# Recognition of a thioredoxin domain by a helical minibinder

Target, a thioredoxin domain-containing protein from Planctomycetota: MLAKGWLTGVLVLAVTFSQWSAAAPGAEPSTQPALQPDRVVAIYFHRTQRCPTCRLVEKTIGEVLQKYFVQELRSGRLQWASIDFQDPRNAQFARAYQVTMPELVLVLVHDNRVVQWQPFPRVFGLLGKPQDFENYVREGVEEYLRQLLSVRK

Starting binder, 92 residues: DEEIEEIEILFYEAFELVREIQRLKQRMRNSKNPKRIRREIRRLVRELREKLKRLGRLARRLTRTTNDEEIKEIIDFIKEILKYLREVEREL

Predicted complex (target, then binder):
């Protein structure tokens, strides 16, 4: 997991990521703090035509992030985004993160470069278990925030 | 209980198959032997379809014992994978 995405992803994603902020498509309306060069990015990828479950998963992730990480969202250490992976303007993100269907991806950014990423596909199967959904997202974001401190070294 | 665990396993397995199919598609673009890779993709697509059939059977059983929201989640999951499979088949 970490070794695969860390080395290979850095070279490919560095080129793709350098254009990401300039074309920041489909970002949620409330995401406006100054972004830190060292940060965690939580991205929910979705199709252009969205099913009710897809919309609910996105909403529920957002609620978990607001409940546990409001300070990190305000500081820009955590960024939250929703991206239509079928939009041609986002094709580079879909390729870089190997997006094939709706899913949450966490991305670790160091010095404005992606150094690792990981999909969290189980969100699209845990809506019926709210505590498990919450723990899955919370623990993933906490781990990535801990690794953010590690890459600063 | 047992059925809920089976659903979670099937979701995980289906996601893993989707990822493997996608990795093979990317390798096919640069492969000296794309026909071999296409055959492997077709094999994985068949396996994935079998897992979707099991999910559908579980969803039918659950309509008798559980809430509609969980059933809708399973159905929407199946539909999302079927959309992906149609995209894969167009490329093959």
């Amino acid at each position: 997991m970490l070794a695969k995405g860390w080395l290979t992803g850095v070279l490919v994603l560095a080129v793709t990521f350098s254009q990401w902020s300039a074309a920041a498509p489909g970002a949620e309306p409330s995401t406006q703090p100054a972004l830190q060069p060292d940060r965690v990015v939580a991205i929910y990828f979705h199709r252009t035509q969205r099913c009710p479950t897809c919309r609910l998963v996105e909403k529920t992730i957002g609620e978990v992030l607001q409940k546990y990480f409001v300070q990190e969202l305000r500081s820009g250490r955590l960024q939250w985004a929703s991206i239509d992976f079928q939009d041609p303007r986002n094709a580079q993100f879909a390729r870089a993160y190997q997006v094939t269907m709706p899913e949450l991806v966490l991305v670790l950014v160091h010095d404005n470069r992606v150094v690792q990423w990981q999909p969290f596909p189980r969100v699209f199967g845990l809506l019926g278990k709210p505590q498990d959904f919450e723990n899955y997202v919370r623990e993933g974001v906490e781990e990535y925030l801990r690794q953010l401190l590690s890459v600063r070294k | 209980d047992e059925e809920i665990e089976e659903i979670e396993i099937l979701f995980y397995e289906a996601f893993e198959l989707v990822r493997e199919i996608q990795r093979l598609k990317q390798r096919m673009r640069n492969s000296k032997n794309p026909k071999r890779i296409r055959r492997e993709i077709r094999r994985l697509v068949r396996e994935l379809r079998e897992k979707l059939k099991r999910l559908g059977r579980l969803a039918r059983r659950l309509t008798r014992t559980t809430n509609d929201e969980e059933i809708k989640e399973i159905i929407d999951f199946i539909k999302e994978i079927l959309k992906y499979l149609r995209e894969v088949e167009r490329e093959l």

The binder met the target with helices 1 and 3. The site combined a largely nonpolar patch (target residues C51, T53, M101, P102, P121, F124 and L127) with polar and charged groups, including R47, Q98, T100, E103 and K129. All structures and effects described here were computed, with designs judged at the modelled interface, and none was measured. Each round altered the working design, the best one up to that point.

## 1. I81→T

In helix 3, binder I81 rested against target M101. With threonine there, predicted affinity was far lower, and the starting design was kept. The variant could not be docked with confidence. A shorter, polar side chain probably made a poor partner for the nonpolar methionine.

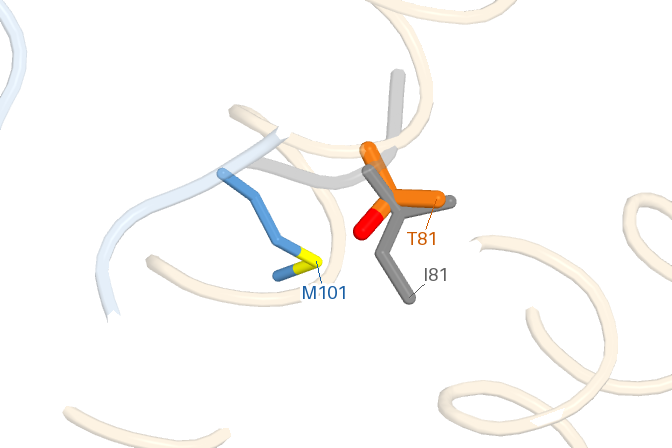
I81→T is overlaid on the earlier pose beside target M101, with the old side chain gray, the new one orange and target residues blue. The close-ups each come from a single predicted structure, whose polar contacts are dashed; some don't hold up in repeat predictions, and the text doesn't count them.

## 2. V88→H

Binder V88, further along helix 3, had no lasting contact with the target. The calculation strongly disfavored histidine, which was dropped. No reliable complex emerged, and the contacts do not explain why. The larger, polar ring may have disturbed the binder's own packing.

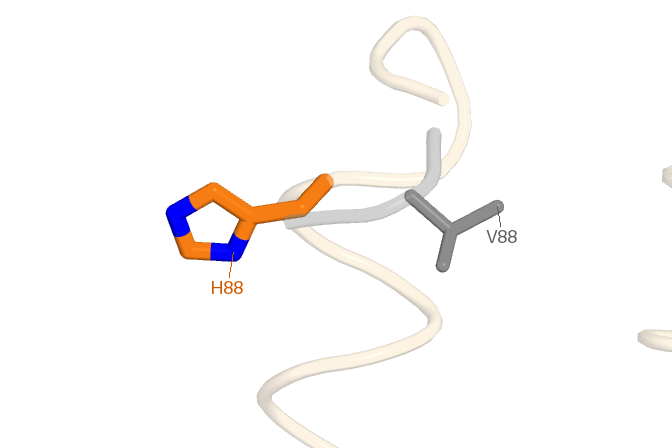
V88→H is overlaid on the earlier pose, with no target residue near enough to draw.

## 3. E73→I

Binder E73 in helix 3 hydrogen-bonded to the target backbone at G125, L126 and L127, and lay against G125 and L127. The modelled interaction got stronger with isoleucine, which entered the working design.

I73 gave up the hydrogen bonds and packed against target T53 and L127, while binder E80 lost touch with target F124. Nonpolar contact seemingly paid better here than holding a carboxylate partly out of water.

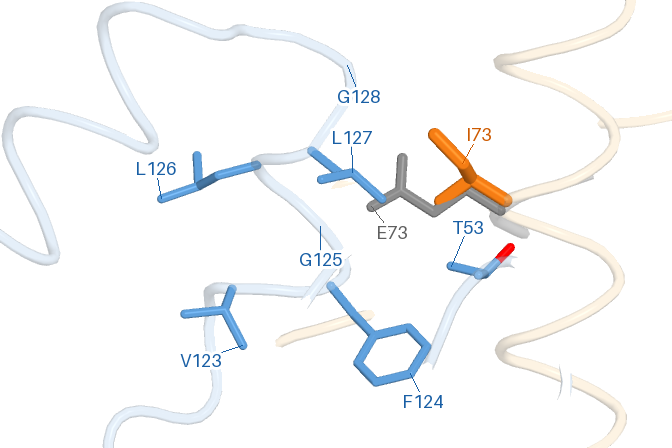
E73→I is shown with target T53 and the stretch from V123 to G128.

## 4. E80→F

In helix 3, binder E80 made a salt bridge and a backbone hydrogen bond with target R47, and touched P102. The phenylalanine variant was predicted to bind much worse and was discarded. Its position on the target was uncertain. Either the missing charge or the rigid ring could have been responsible.

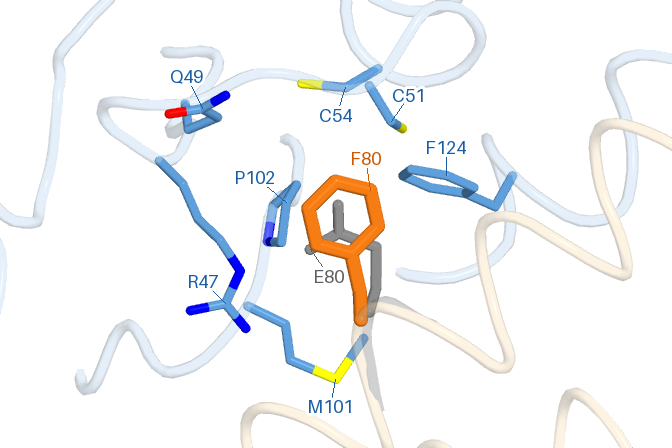
E80→F is overlaid on the earlier pose among target R47, C51, M101, P102 and F124.

## 5. Y84→F and E87→R

Toward the end of helix 3, binder Y84 leaned on target T100, and binder E87 paired with target R47. Together the substitutions lowered predicted affinity sharply, so neither was kept.

The calculation found no dependable binding arrangement. Replacing an acid with arginine beside R47 would plausibly turn attraction into repulsion, but the loss of the tyrosine hydroxyl could also have contributed.

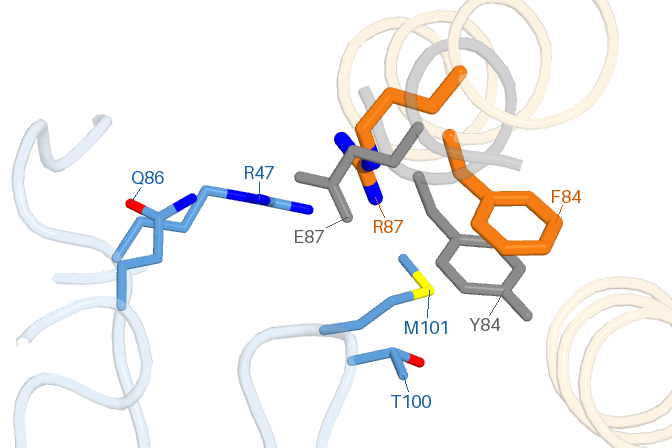
Y84→F and E87→R are shown with target R47, Q86, T100 and M101.

## 6. E80→M

Binder E80, still paired with target R47 and touching P102, was next exchanged for methionine. Predicted affinity was essentially unchanged, and glutamate stayed.

M80 lost the polar bonds to R47 but nestled against target M101, P102 and F124, apparently an even trade. The charge was therefore dispensable, which suggests that phenylalanine's difficulty in round 4 was shape. Glutamate and methionine are both slender and flexible.

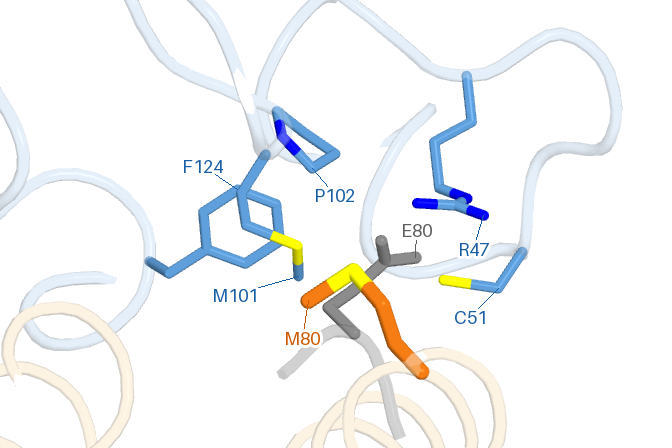
E80→M is shown with target R47, C51, M101, P102 and F124.

## 7. Y84→T

This time binder Y84, which lay against target T100, was changed alone. The calculation favored threonine, and it joined I73 in the working design.

T84 hydrogen-bonded to target R47 and to the backbone of T100, and binder F15 gained contact with target F124. A hydroxyl held close to the helix probably reached partners that tyrosine's distant hydroxyl could not.

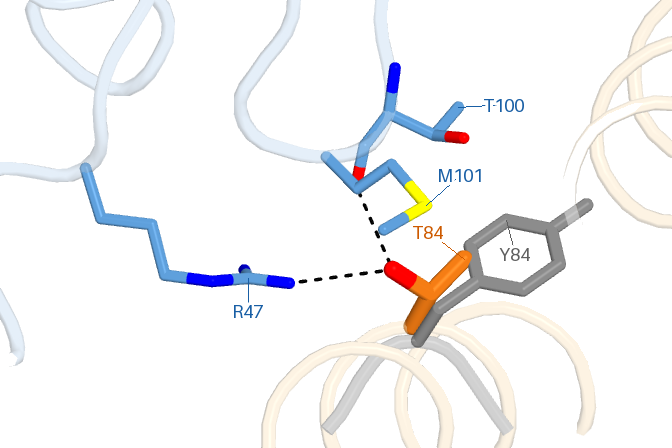
Y84→T is shown with target R47, T100 and M101.

## 8. R23→K and D76→T

Binder R23 in helix 1 only grazed target Q98. Binder D76 in helix 3 sat against target C51 and T53, hydrogen-bonding to the side chain and backbone of T53. The modelled interaction became much weaker, and both substitutions were set aside.

K23 still grazed Q98, whereas T76 kept only its packing with T53. Binder E80 moved against target R47, but F15, V18 and I73 lost contacts with target F124, M101 and T53, respectively. Losing the aspartate's hydrogen bonds is the likelier cause, although it was not tested alone.

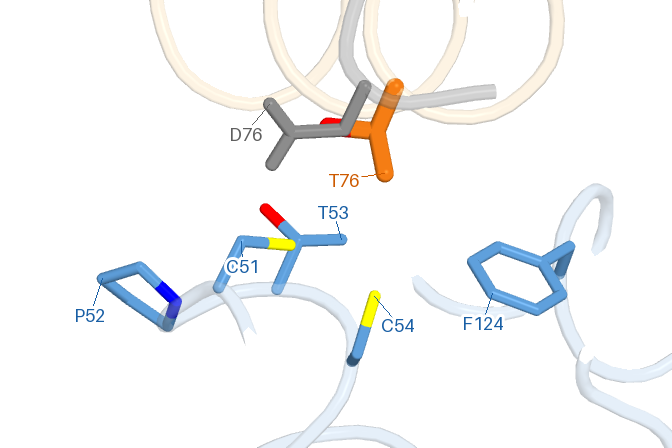
D76→T is shown with target C51, P52, T53, C54 and F124.

## 9. F15→L, Q22→I and R23→L

On helix 1, binder F15 touched target M101, P121 and F124, binder Q22 lay against target Q98 and T100, and binder R23 skimmed Q98. This more aliphatic combination was heavily disfavored by the calculation and went no further.

L15 no longer reached F124, I22 retained only T100, and L23 remained marginal. Binder V18 also left target M101, and binder R19 lost a hydrogen bond to the backbone of target Y97. Helix 1 seemed less well seated, but no single substitution could be blamed.

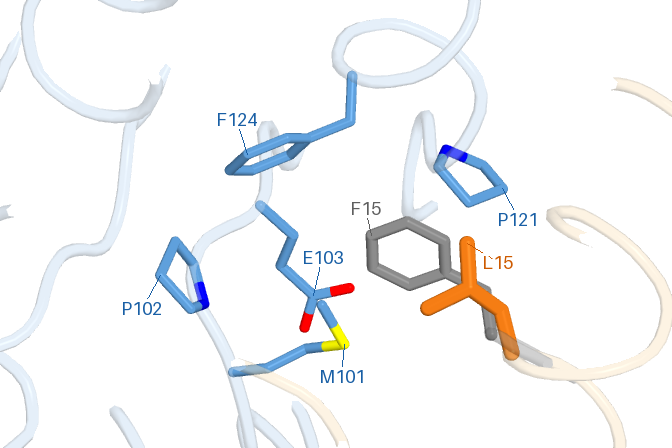
F15→L is shown with target M101, P102, E103, P121 and F124.

## 10. Q22→A and K83→L

Binder Q22 contacted target Q98 and T100, while binder K83 in helix 3 lay against the similarly charged target R47. The new variant was predicted to bind better and became the working design.

A22 only brushed its former partners, L83 still packed on R47, and binder E80 gained contact with target C51. Leucine could cover the arginine's hydrocarbon stem without repelling its charge, a plausible source of the gain, though the alanine may have shared in it.

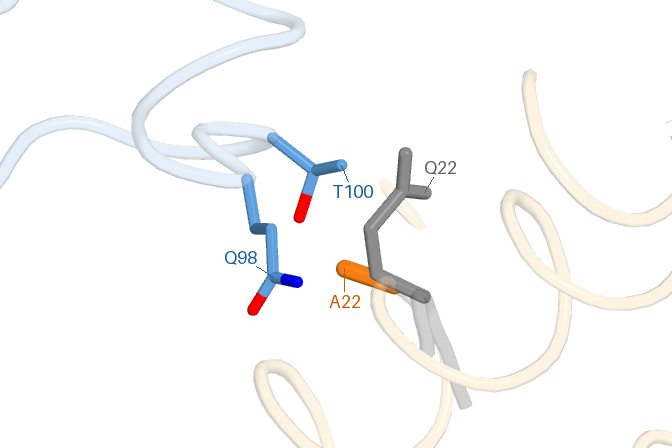
Q22→A is shown with target Q98 and T100.

## 11. F11→L, I73→F and E80→W

Binder F11 in helix 1 covered target F124 and G125, and binder I73 met target T53 and L127. Binder E80 bonded to target R47 and touched C51 and P102. Predicted affinity fell steeply, leaving the working design as it was.

The variant had no trustworthy placement. Tryptophan at 80 echoed the aromatic ring of round 4, but a smaller residue at 11 or a bulkier one at 73 might also have spoiled the fit.

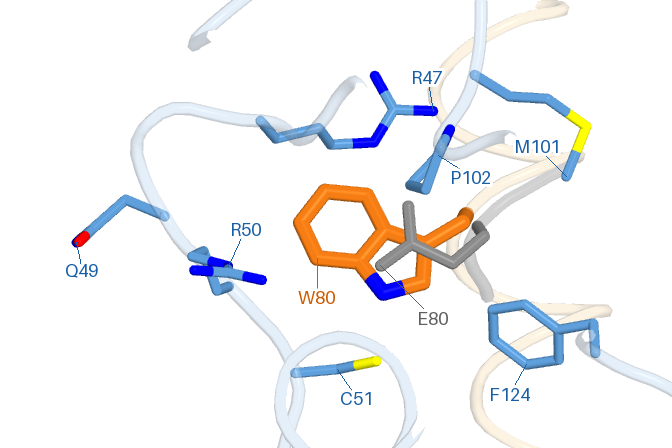
E80→W is overlaid on the earlier pose among target R47, C51, M101, P102 and F124.

## 12. R19→D and A22→K

In helix 1, binder R19 formed a salt bridge with target E103, hydrogen-bonded to the backbone of Y97 and lay on P119. Binder A22 lightly touched target Q98 and T100. The pair was predicted to bind far worse and was not retained.

K22 packed against Q98 and T100 and hydrogen-bonded to the Q98 backbone. D19, however, held no stable contact, and binder E80 left target C51. Most likely the lysine could not make up for a short acid replacing the long, positive partner of E103.

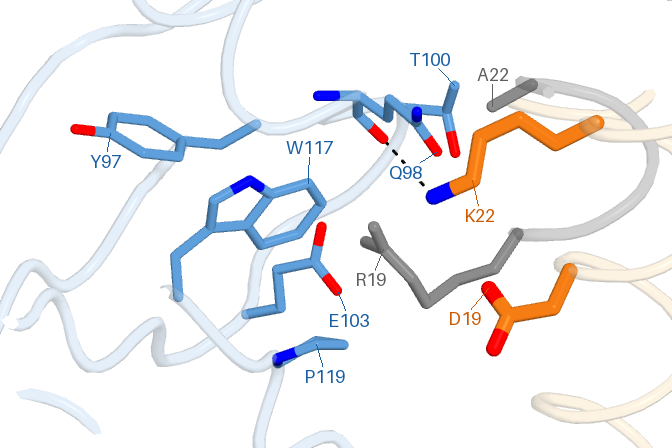
R19→D and A22→K are shown with target Y97, Q98, T100, E103, W117 and P119.

## 13. A22→V, R23→Y and E80→P

Binder A22 skirted target Q98 and T100, binder R23 now rested on Q98, and binder E80 held target R47, C51 and P102. The modelled interaction weakened greatly, and all three substitutions were abandoned.

No convincing complex was obtained. Proline lacks a backbone NH and tends to break helices, making it the chief suspect within helix 3, although its effect was not isolated.

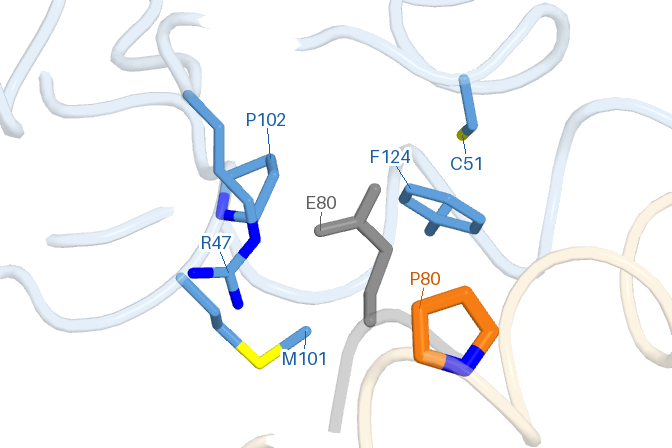
E80→P is overlaid on the earlier pose among target R47, C51, M101, P102 and F124.

## 14. A14→I, F15→A and I73→V

Binder A14 in helix 1 had no persistent target contact, while its neighbor F15 touched target M101, P121 and F124. Binder I73 lay on target T53 and L127. Predicted affinity was higher, and all three substitutions were carried forward.

I14 stayed off the target, A15 touched only P121, and V73 kept both partners. Binder E8, R19 and Q26 gained packing against target K129, P121 and Q98, respectively. Binder F11 lost target F124, E80 lost C51, and R19 lost its bond to Y97. Removing the ring may have let helix 1 resettle, with I14 supporting it from within. Credit cannot be divided, but phenylalanine at 15 was evidently not essential.

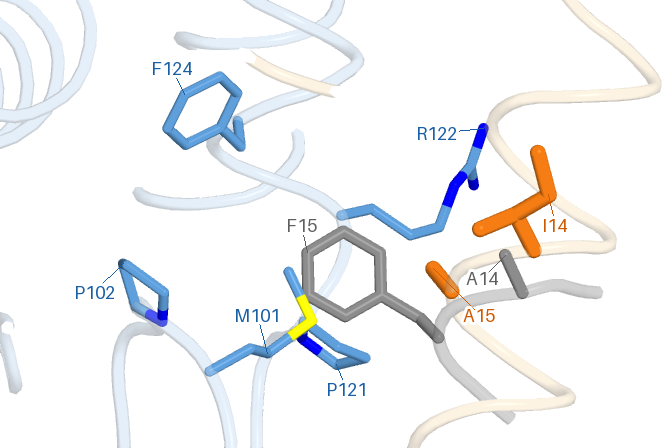
A14→I and F15→A are shown with target M101, P102, P121, R122 and F124.

## 15. E87→D

Binder E87 formed a salt bridge with target R47 and a hydrogen bond with Q86. The calculation showed no clear preference for aspartate, so glutamate remained.

D87 preserved the salt bridge without the Q86 bond, and binder A22 lost contact with target Q98. Charge appeared to matter more here than reach.

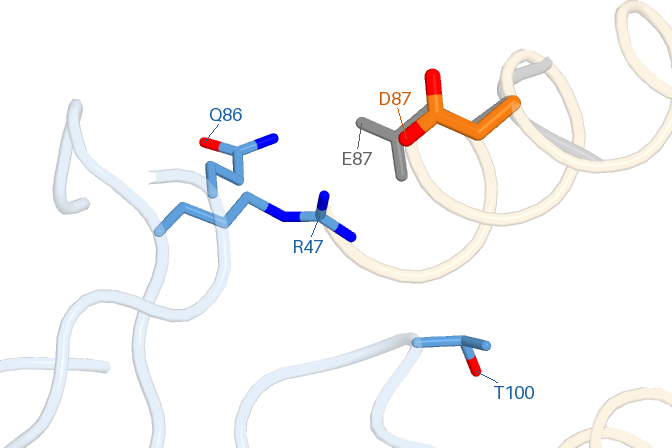
E87→D is shown with target R47, Q86 and T100.

## What the target asks of a binder

The best design came from round 14 and was predicted to bind far better than the start. It carried A14→I, F15→A, Q22→A, E73→V, K83→L and Y84→T, and its interface was modelled with confidence.

Final binder: DEEIEEIEILFYEIAELVREIARLKQRMRNSKNPKRIRREIRRLVRELREKLKRLGRLARRLTRTTNDEEIKVIIDFIKEILLTLREVEREL

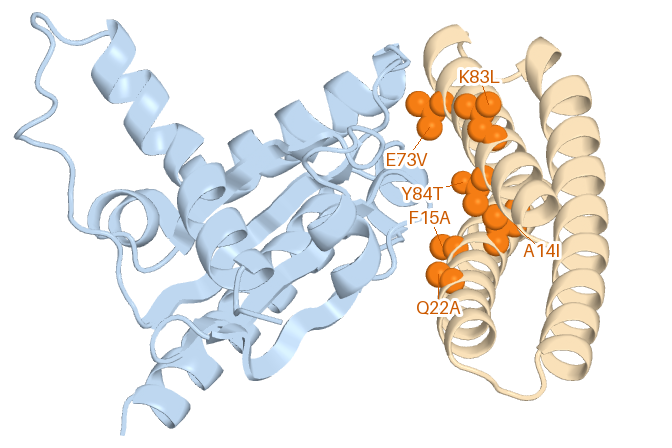
The final complex is shown with the target pale blue, the binder pale orange and the side chains that differ from the start as orange spheres.

On helix 3, the predictions favored an aliphatic residue at 73 against target T53 and L127, and isoleucine at 81 against M101. Around target R47, they favored a short hydroxyl-bearing residue at 84, an acid at 87, a flexible glutamate or methionine at 80 and, less certainly, leucine in place of lysine at 83. Aspartate at 76, bonded to target T53, appeared worth keeping.

On helix 1, they favored retaining R19 opposite target E103 and accommodated alanine at 15 and 22, though this evidence came from combined substitutions. Binder F11, V18 and F77 supplied nonpolar contact with target G125, M101 and F124, respectively, and binder E8 paired with target K129, but none of these was varied alone.

The predictions argued against an aromatic ring at 80, threonine at 81 and histidine at 88, even though V88 lay off the interface. More tentatively, they disfavored proline at 80 and charge reversal at 19 or 87.